Engineer: The target is the putative catalytic core domain of a MazG NTP pyrophosphohydrolase from a marine sediment metagenome: MDIILIKLVEIEETRGKAKWGAVDKDPAALLNAAVEELGEVAHAINHDEGPEKTIQEIAEVMGVLSRLFEMVAPPGMLTF

The starting design is an antibody Fv: VH: EVTLKESGPALVKPTQTLTLTCTFSGFSLAASKEEAGWIRQPPGKALEWLANIEKKNKKDYNPSLKNRLTISKDTSKNQVVLTMTNMDPVDTATYYCARIYFYALDVWGQGTMVTVSS VL: DIQMTQSPSSLSASVGDRVTITCLASEDIYEEVAWYQQKPGKAPKLLIYAAYLLASGVPSRFSGSGSGTDYTLTISSLQPEDFATYYCQQGYGDHYTFGGGTKVEIK

This is the structural model for those sequences.
């Protein structure tokens, strides 16, 4: 994975955890948020909003999905 | 190339309402969910954030100025508009609009100087 | 609101010097820091975003570092065109805040 993309995704994941992590208890809610953000990526591409906006929306989707992964992962899996 | 330009009155009297427009060029606000903010800088002083308008029409305002500020988009004119009520001489500043990218301000207008005096 | 305390307020340096400017946030801002350069009579210009990422067209002598509440802008070898005022900005909160600025002068 590209190092710039990794950093942008980590920012979005960390922001989501810091602002919402204490209240996130429902995988379906994170899934719905991810689907909404994926729609923003499609909108950016379909309307030619440019690469900066598209990359930001991609990082937002991936950040939400990373939080979903951590929510559903078995306890021992997160040690790496 | 994306550019932004502020427009509005150079002189405002105390108590009047200031309306500033930020016109975007090089892309379409109607086709894009671009995000923008307003910043001011009094002569010789630091930058002060005023307001943001983000995707899904999310708006945030400087809490010290909250009841005086309104931000909106006019996508038919490719503009973001800031209104500031009850102007005072201490509000004399250069006013900037800027595009938001990753929680930063990556493209700035050249700024417009607004003087508030009798 | 999140306060940004920037230091120093001014500094004098020679061409070729390594210059560092620091910002302290009043709480964790999770690397959501931007750095700006402003020359007299001009709009600010973005240098660094996301604490570390160089903005397009910015020379590689500029770099950002830090984590938690402590962040630093570094100019590895000061050039004549780098004499300007520098600002940090946090974007983690709903209300953006700027540091007080650092004026970099030749001497």
């Amino acid at each position: 994975m590209d190092i710039i993309l990794i950093k942008l995704v980590e920012i979005e994941e960390t922001r989501g955890k810091a602002k919402w992590g204490a209240v996130d208890k429902d995988p379906a809610a994170l899934l719905n948020a991810a689907v909404e953000e994926l729609g923003e990526v499609a909108h950016a591409i379909n309307h030619d909003e440019g690469p900066e906006k598209t990359i930001q929306e991609i990082a937002e989707v991936m950040g939400v999905l990373s939080r979903l992964f951590e929510m559903v992962a078995p306890p021992g899996m997160l040690t790496f | 190339e994306v550019t932004l330009k502020e427009s509005g009155p150079a002189l405002v009297k105390p108590t009047q309402t200031l309306t500033l427009t930020c016109t975007f060029s090089g892309f379409s606000l109607a086709a894009s969910k671009e995000e923008a903010g307003w910043i001011r800088q009094p002569p010789g002083k630091a930058l002060e954030w005023l307001a943001n308008i983000e995707k899904k029409n999310k708006k945030d305002y400087n809490p010290s100025l909250k009841n005086r500020l309104t931000i909106s988009k006019d996508t038919s004119k490719n503009q973001v508009v800031l209104t500031m009520t009850n102007m005072d001489p201490v509000d004399t500043a250069t006013y900037y609009c800027a595009r938001i990218y990753f929680y930063a301000l990556d493209v700035w207008g050249q700024g417009t100087m607004v003087t508030v005096s009798s | 609101d999140i306060q940004m305390t920037q230091s120093p307020s001014s500094l004098s340096a020679s061409v070729g010097d390594r210059v560092t400017i620091t910002c302290l946030a009043s709480e964790d801002i999770y690397e959501e820091v931007a750095w700006y350069q402003q020359k007299p009579g001009k709009a600010p210009k973005l240098l660094i975003y996301a604490a570390y990422l160089l903005a397009s067209g910015v020379p590689s002598r500029f770099s950002g570092s830090g984590s938690g509440t402590d962040y630093t802008l570094t100019i590895s070898s000061l050039q004549p065109e780098d004499f300007a005022t520098y600002y940090c900005q946090q974007g983690y909160g709903d209300h953006y805040t700027f540091g007080g600025g650092t004026k970099v002068e030749i001497k």

How does it sit?

Analyst: Every structure here, and every verdict on binding, is computed rather than measured. H: and L: mark the binder's heavy and light chains, each numbered sequentially; target residues have no prefix.

The Fv lies across a mostly helical surface. H:K33, H:K55 and H:K56 form salt bridges with a patch of target glutamates. In CDR-H3, H:Y101 rests against E52, H:F102 against L8, E12, Q56 and A59, and H:Y103 against I11, E12 and R15. The light chain follows the helix from K7 to K19.

Engineer: What happens with A to I at position H:31 and S to T at H:32, in CDR-H1?

Analyst: Predicted binding is about the same, so the start remains the running best. Isoleucine settles against H47, which alanine only grazes, and threonine keeps serine's contact with E49.

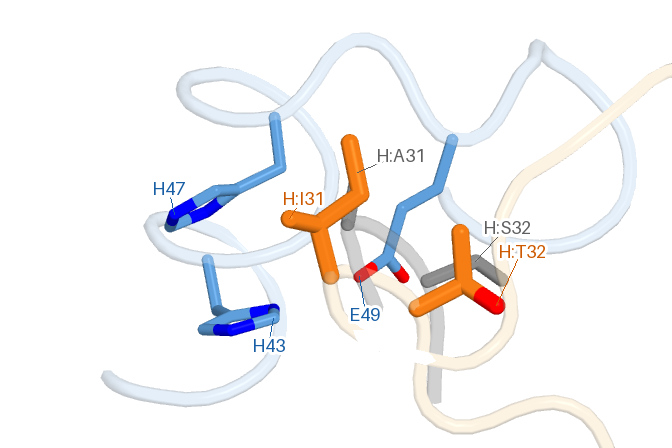
A to I at H:31 and S to T at H:32 near H43, H47 and E49, with old side chains gray, new ones orange and target residues blue. Each close-up shows one of several predicted models, with close polar atoms joined by dashes; the text follows the consensus of the predictions, so the two can differ.

Engineer: And Y to I at position H:101, with A to V at L:50 and L to K at L:53 in CDR-L2?

Analyst: This variant is predicted to bind far more weakly and is dropped. It has no reliable pose to interpret. Removing the ring beside E52 or placing lysine near K7 could each be costly.

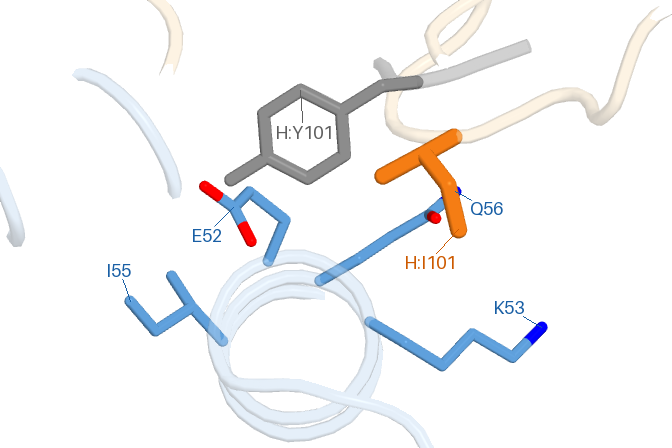
Y to I at H:101, with E52, K53, I55 and Q56.

Engineer: What about E to L at position L:32, in CDR-L1, and Y to W at L:52?

Analyst: It is predicted to bind more tightly and becomes the running best. Leucine gives up a salt bridge to R15 but stays against I11. Tryptophan covers I3 and K7, where tyrosine only brushes K7. Elsewhere, H:R99 gains a salt bridge to E52. Better nonpolar packing plausibly helps, though neither mutation is tested alone.

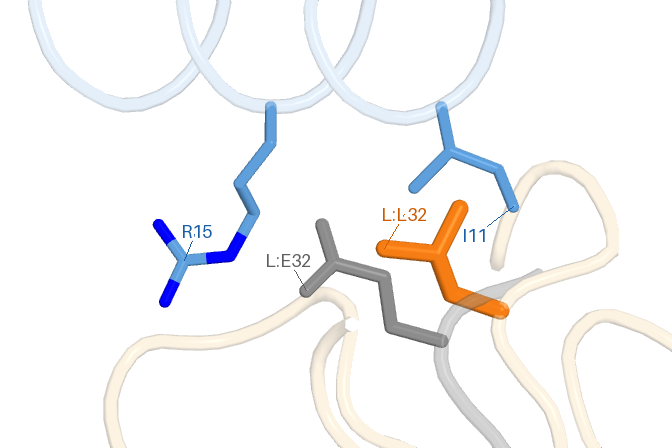
E to L at L:32, with I11 and R15.

Engineer: From there, Y to S at position H:103, L to R at L:32 and W to E at L:52?

Analyst: The prediction is weaker binding, so the running best stands. Serine loses the ring's packing on I11, E12 and R15. Arginine hydrogen-bonds to T14 and the I11 backbone, but brings positive charge near R15. Glutamate pairs with K7 and abandons I3. The new polar contacts apparently do not repay those costs.

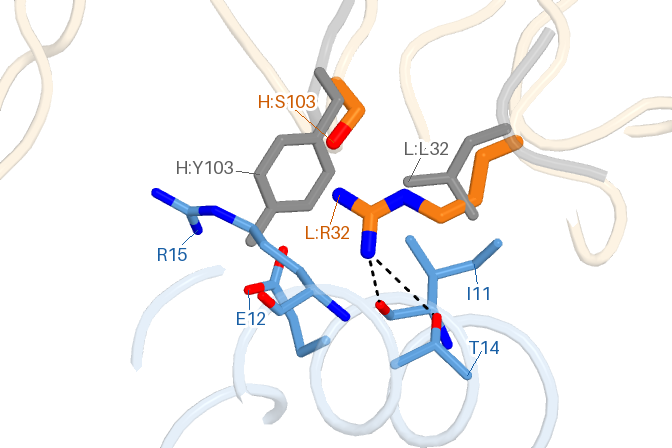
L to R at L:32 and Y to S at H:103, with I11, E12, T14 and R15.

Engineer: How about K to G at position H:58, in CDR-H2, and D to T at L:94, in CDR-L3?

Analyst: Modelled binding hardly changes, and neither is kept. Glycine removes a contact with K19 and a like charge near R15, while threonine loses a salt bridge to R15. The relief and the losses may cancel.

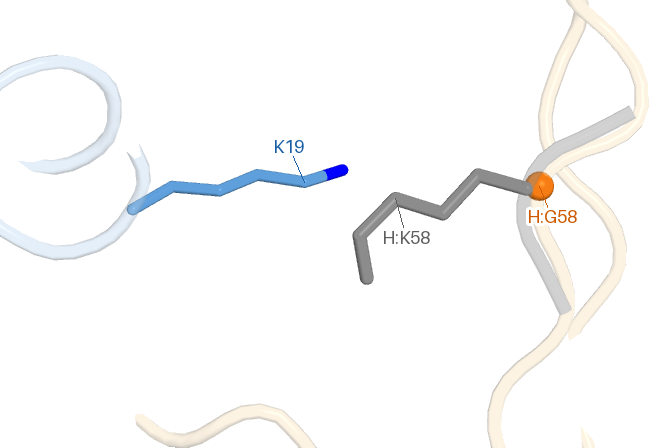
K to G at H:58, with K19.

Engineer: Y to F at position H:101, together with D to W at L:94?

Analyst: That variant is predicted to bind much more weakly and is set aside. No dependable pose emerges. In the running best, H:Y101 hydrogen-bonds to the E52 backbone and L:D94 pairs with R15. Since threonine at L:94 is tolerated in the previous variant, the missing hydroxyl or tryptophan's bulk is a likelier cause than the lost charge.

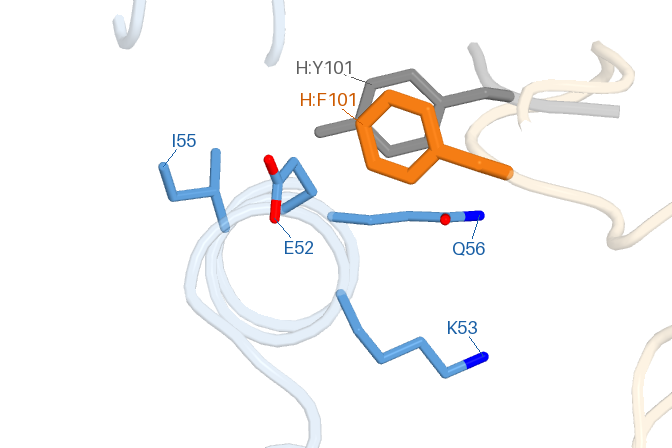
Y to F at H:101, with E52, K53, I55 and Q56.

Engineer: What do Y to L at position L:30 and L to I at L:53 do?

Analyst: They weaken predicted binding and are not carried forward. L:30 still touches T14, and L:53 still touches I4, K7 and L8. L:A50 loses its contact with I11, but the contacts offer no clear explanation.

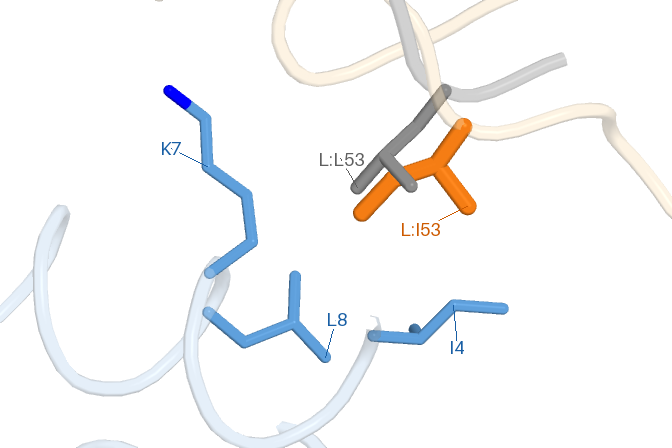
L to I at L:53, with I4, K7 and L8.

Engineer: And S to A at position H:32, Y to F at H:103 and G to N at L:91?

Analyst: This variant is predicted to bind more tightly and takes over as the running best. Phenylalanine loses the hydrogen bond to E12 but keeps the packing, suggesting that the ring matters more than the hydroxyl. Asparagine preserves a backbone hydrogen bond to R15, and alanine sheds only faint contacts. Nearby, H:K33 gains a hydrogen bond to H43 and a salt bridge to E49. No single mutation can take the credit.

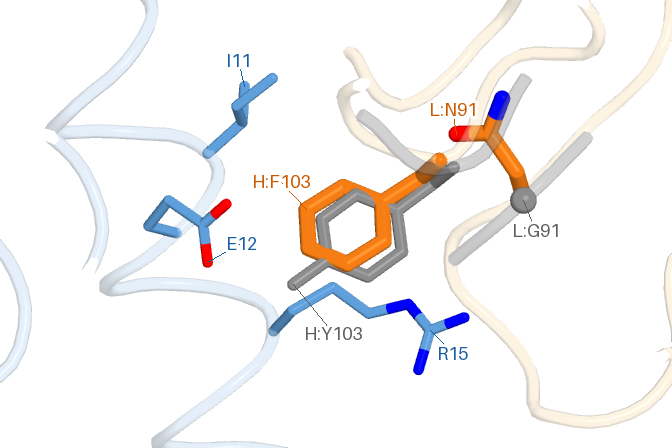
Y to F at H:103 and G to N at L:91, with I11, E12 and R15.

Engineer: What about K to D at position H:58, L to I at L:53 and G to S at L:93?

Analyst: Tighter binding is predicted, making this the running best. Lysine at H:58 sits near the positive R15 and K19, whereas aspartate forms a salt bridge with K19. L:S93 adds a backbone hydrogen bond to R15. Isoleucine keeps the same neighbors and also appears in a losing variant, so the other mutations seem the likelier contributors.

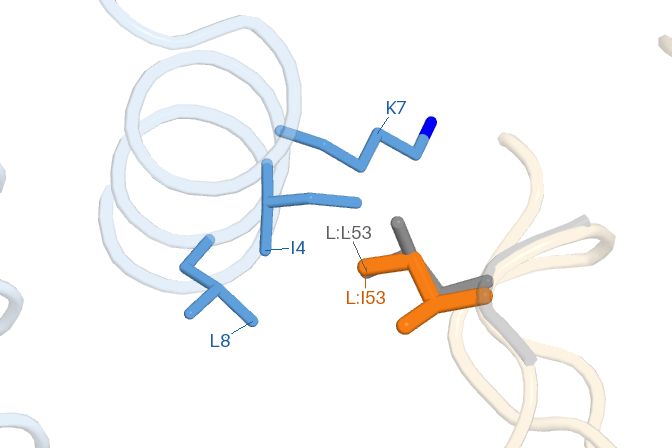
L to I at L:53, with I4, K7 and L8.

Engineer: Then F to S at position H:27, Y to V at L:92 and Y to F at L:96?

Analyst: Predicted binding is far weaker, and the variant is discarded. Valine keeps the backbone hydrogen bond to R15 but loses tyrosine's packing against T14 and A18. The other positions lose only glancing contacts, although their original side chains might support the loops' shapes.

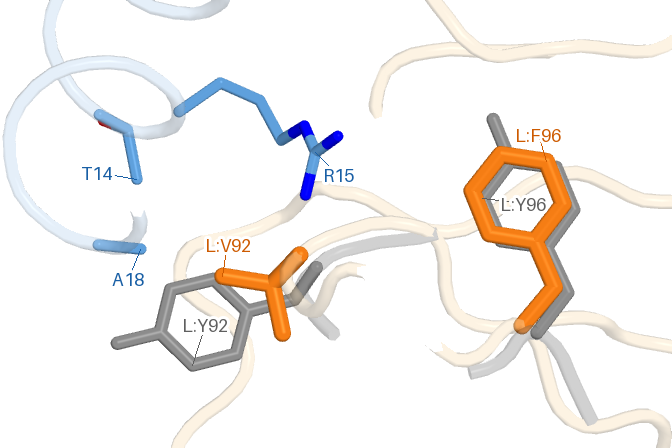
Y to V at L:92 and Y to F at L:96, with T14, R15 and A18.

Engineer: How do Y to H at position H:101 and W to V at L:52 fare?

Analyst: The variant is expected to bind more weakly, leaving the running best in place. Histidine still lies against E52 and Q56 but lacks the hydrogen bond to the E52 backbone. Valine loses I3 and I4 and scarcely reaches K7. Either loss could matter.

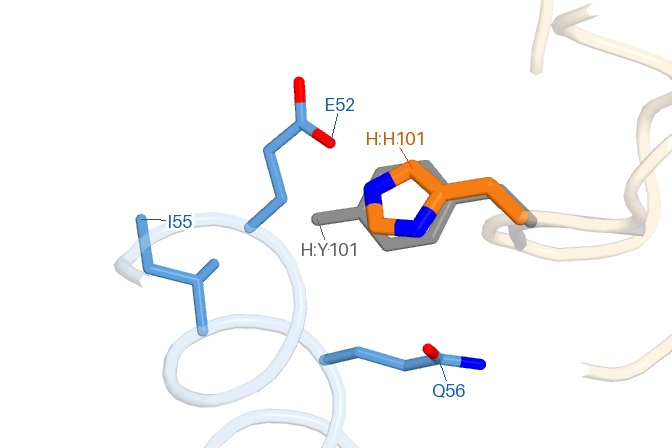
Y to H at H:101, with E52, I55 and Q56.

Engineer: Y to Q at position H:101, F to Y at H:103 and D to A at H:106?

Analyst: It is predicted to bind far more weakly, so none is kept. Glutamine only skims the surface that tyrosine covers, and H:R99 loses its salt bridge to E52. Restoring the hydrogen bond to E12 and removing a negative charge near E52 apparently cannot compensate.

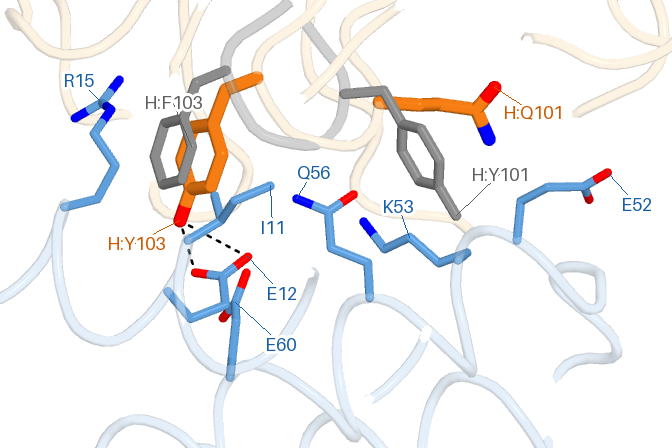
F to Y at H:103 and Y to Q at H:101, with I11, E12, R15, E52, K53, Q56 and E60.

Engineer: What about Y to R at position H:101 and N to G at L:91?

Analyst: Computed binding weakens, and the running best holds. Rather than pairing with E52, arginine lies against the like-charged K53, giving up tyrosine's contacts. Glycine retains the backbone hydrogen bond to R15, which makes arginine the more likely cause.

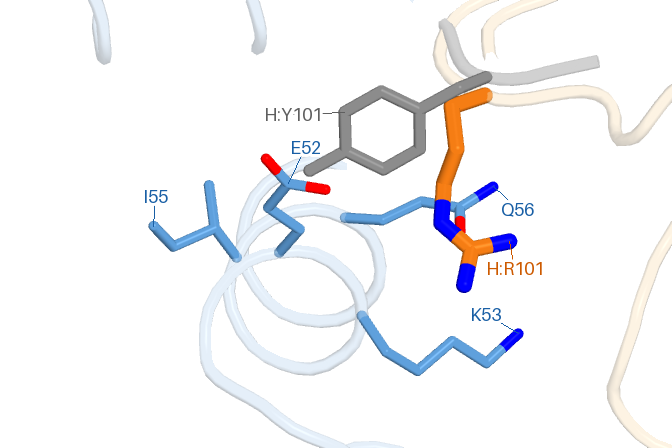
Y to R at H:101, with E52, K53, I55 and Q56.

Engineer: And E to D at position H:54, F to Y at H:103 and Y to W at L:96?

Analyst: This combination is predicted to bind more weakly and is dropped. Aspartate loses the salt bridge to K19, probably because it is shorter. Tyrosine regains the hydrogen bond to E12 but leaves I11, and tryptophan makes no lasting target contact.

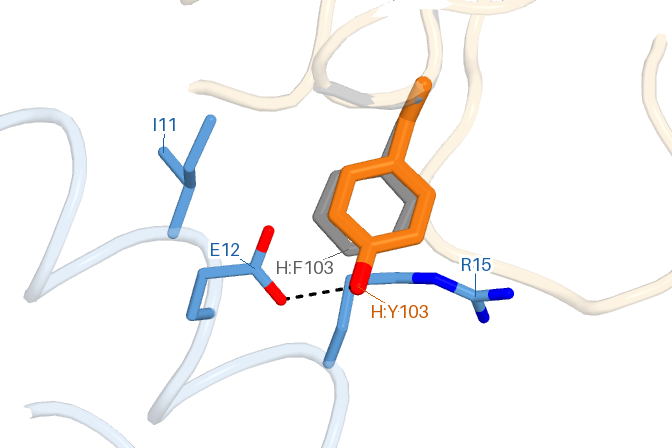
F to Y at H:103, with I11, E12 and R15.

Engineer: What follows from F to H at position H:27 and E to Y at L:31?

Analyst: Much weaker binding is predicted, so both are rejected. Tyrosine cannot keep L:E31's salt bridge to K7, while H:F27 only grazes D48. Without a trustworthy pose, the cause stays uncertain.

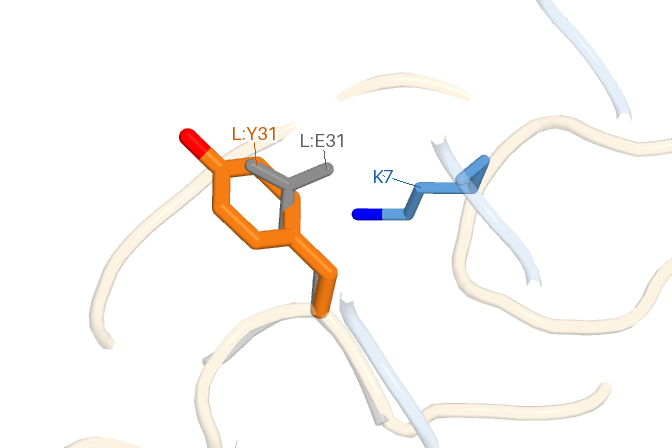
E to Y at L:31 near K7, with the variant laid onto the earlier design's pose.

Engineer: Which design is best overall?

Analyst: The one carrying H:A32, H:D58, H:F103, L:L32, L:W52, L:I53, L:N91 and L:S93: VH: EVTLKESGPALVKPTQTLTLTCTFSGFSLAAAKEEAGWIRQPPGKALEWLANIEKKNDKDYNPSLKNRLTISKDTSKNQVVLTMTNMDPVDTATYYCARIYFFALDVWGQGTMVTVSS VL: DIQMTQSPSSLSASVGDRVTITCLASEDIYELVAWYQQKPGKAPKLLIYAAWILASGVPSRFSGSGSGTDYTLTISSLQPEDFATYYCQQNYSDHYTFGGGTKVEIK

It is predicted to bind far more tightly than the start, with moderate confidence in the modelled interface.

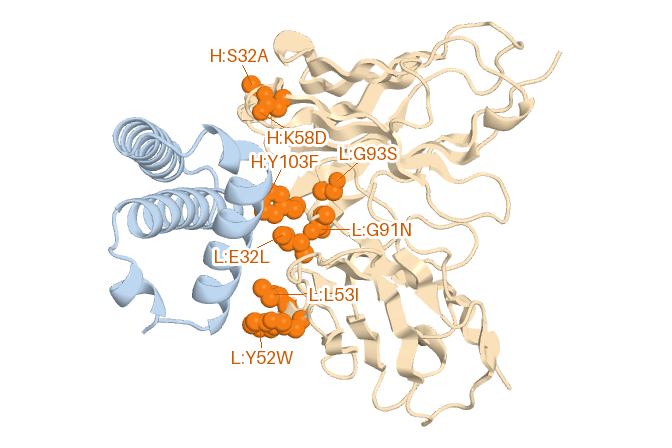
The final complex, with the target pale blue, the binder pale orange and side chains that differ from the start as orange spheres.

Engineer: So what does this target want from a binder?

Analyst: The predictions favor an aromatic CDR-H3: tyrosine at H:101 against E52 and Q56, and phenylalanines at H:102 and H:103 around I11 and E12. Along the helix from I3 to A18, they favor nonpolar packing from L:W52, L:L32 and L:Y92, with CDR-L3 backbone hydrogen bonds holding R15.

Around that core, they favor complementary charges. H:K33, H:K55, H:K56 and H:R99 face glutamates, H:E54 and H:D58 face K19, and L:E31 faces K7.

They disfavor replacing the contacting rings with small side chains, or placing positive charge near R15, K19 or K53. Every variant that replaces H:Y101 or H:F27 also fares worse, though mutations always come in groups, so each preference remains an inference.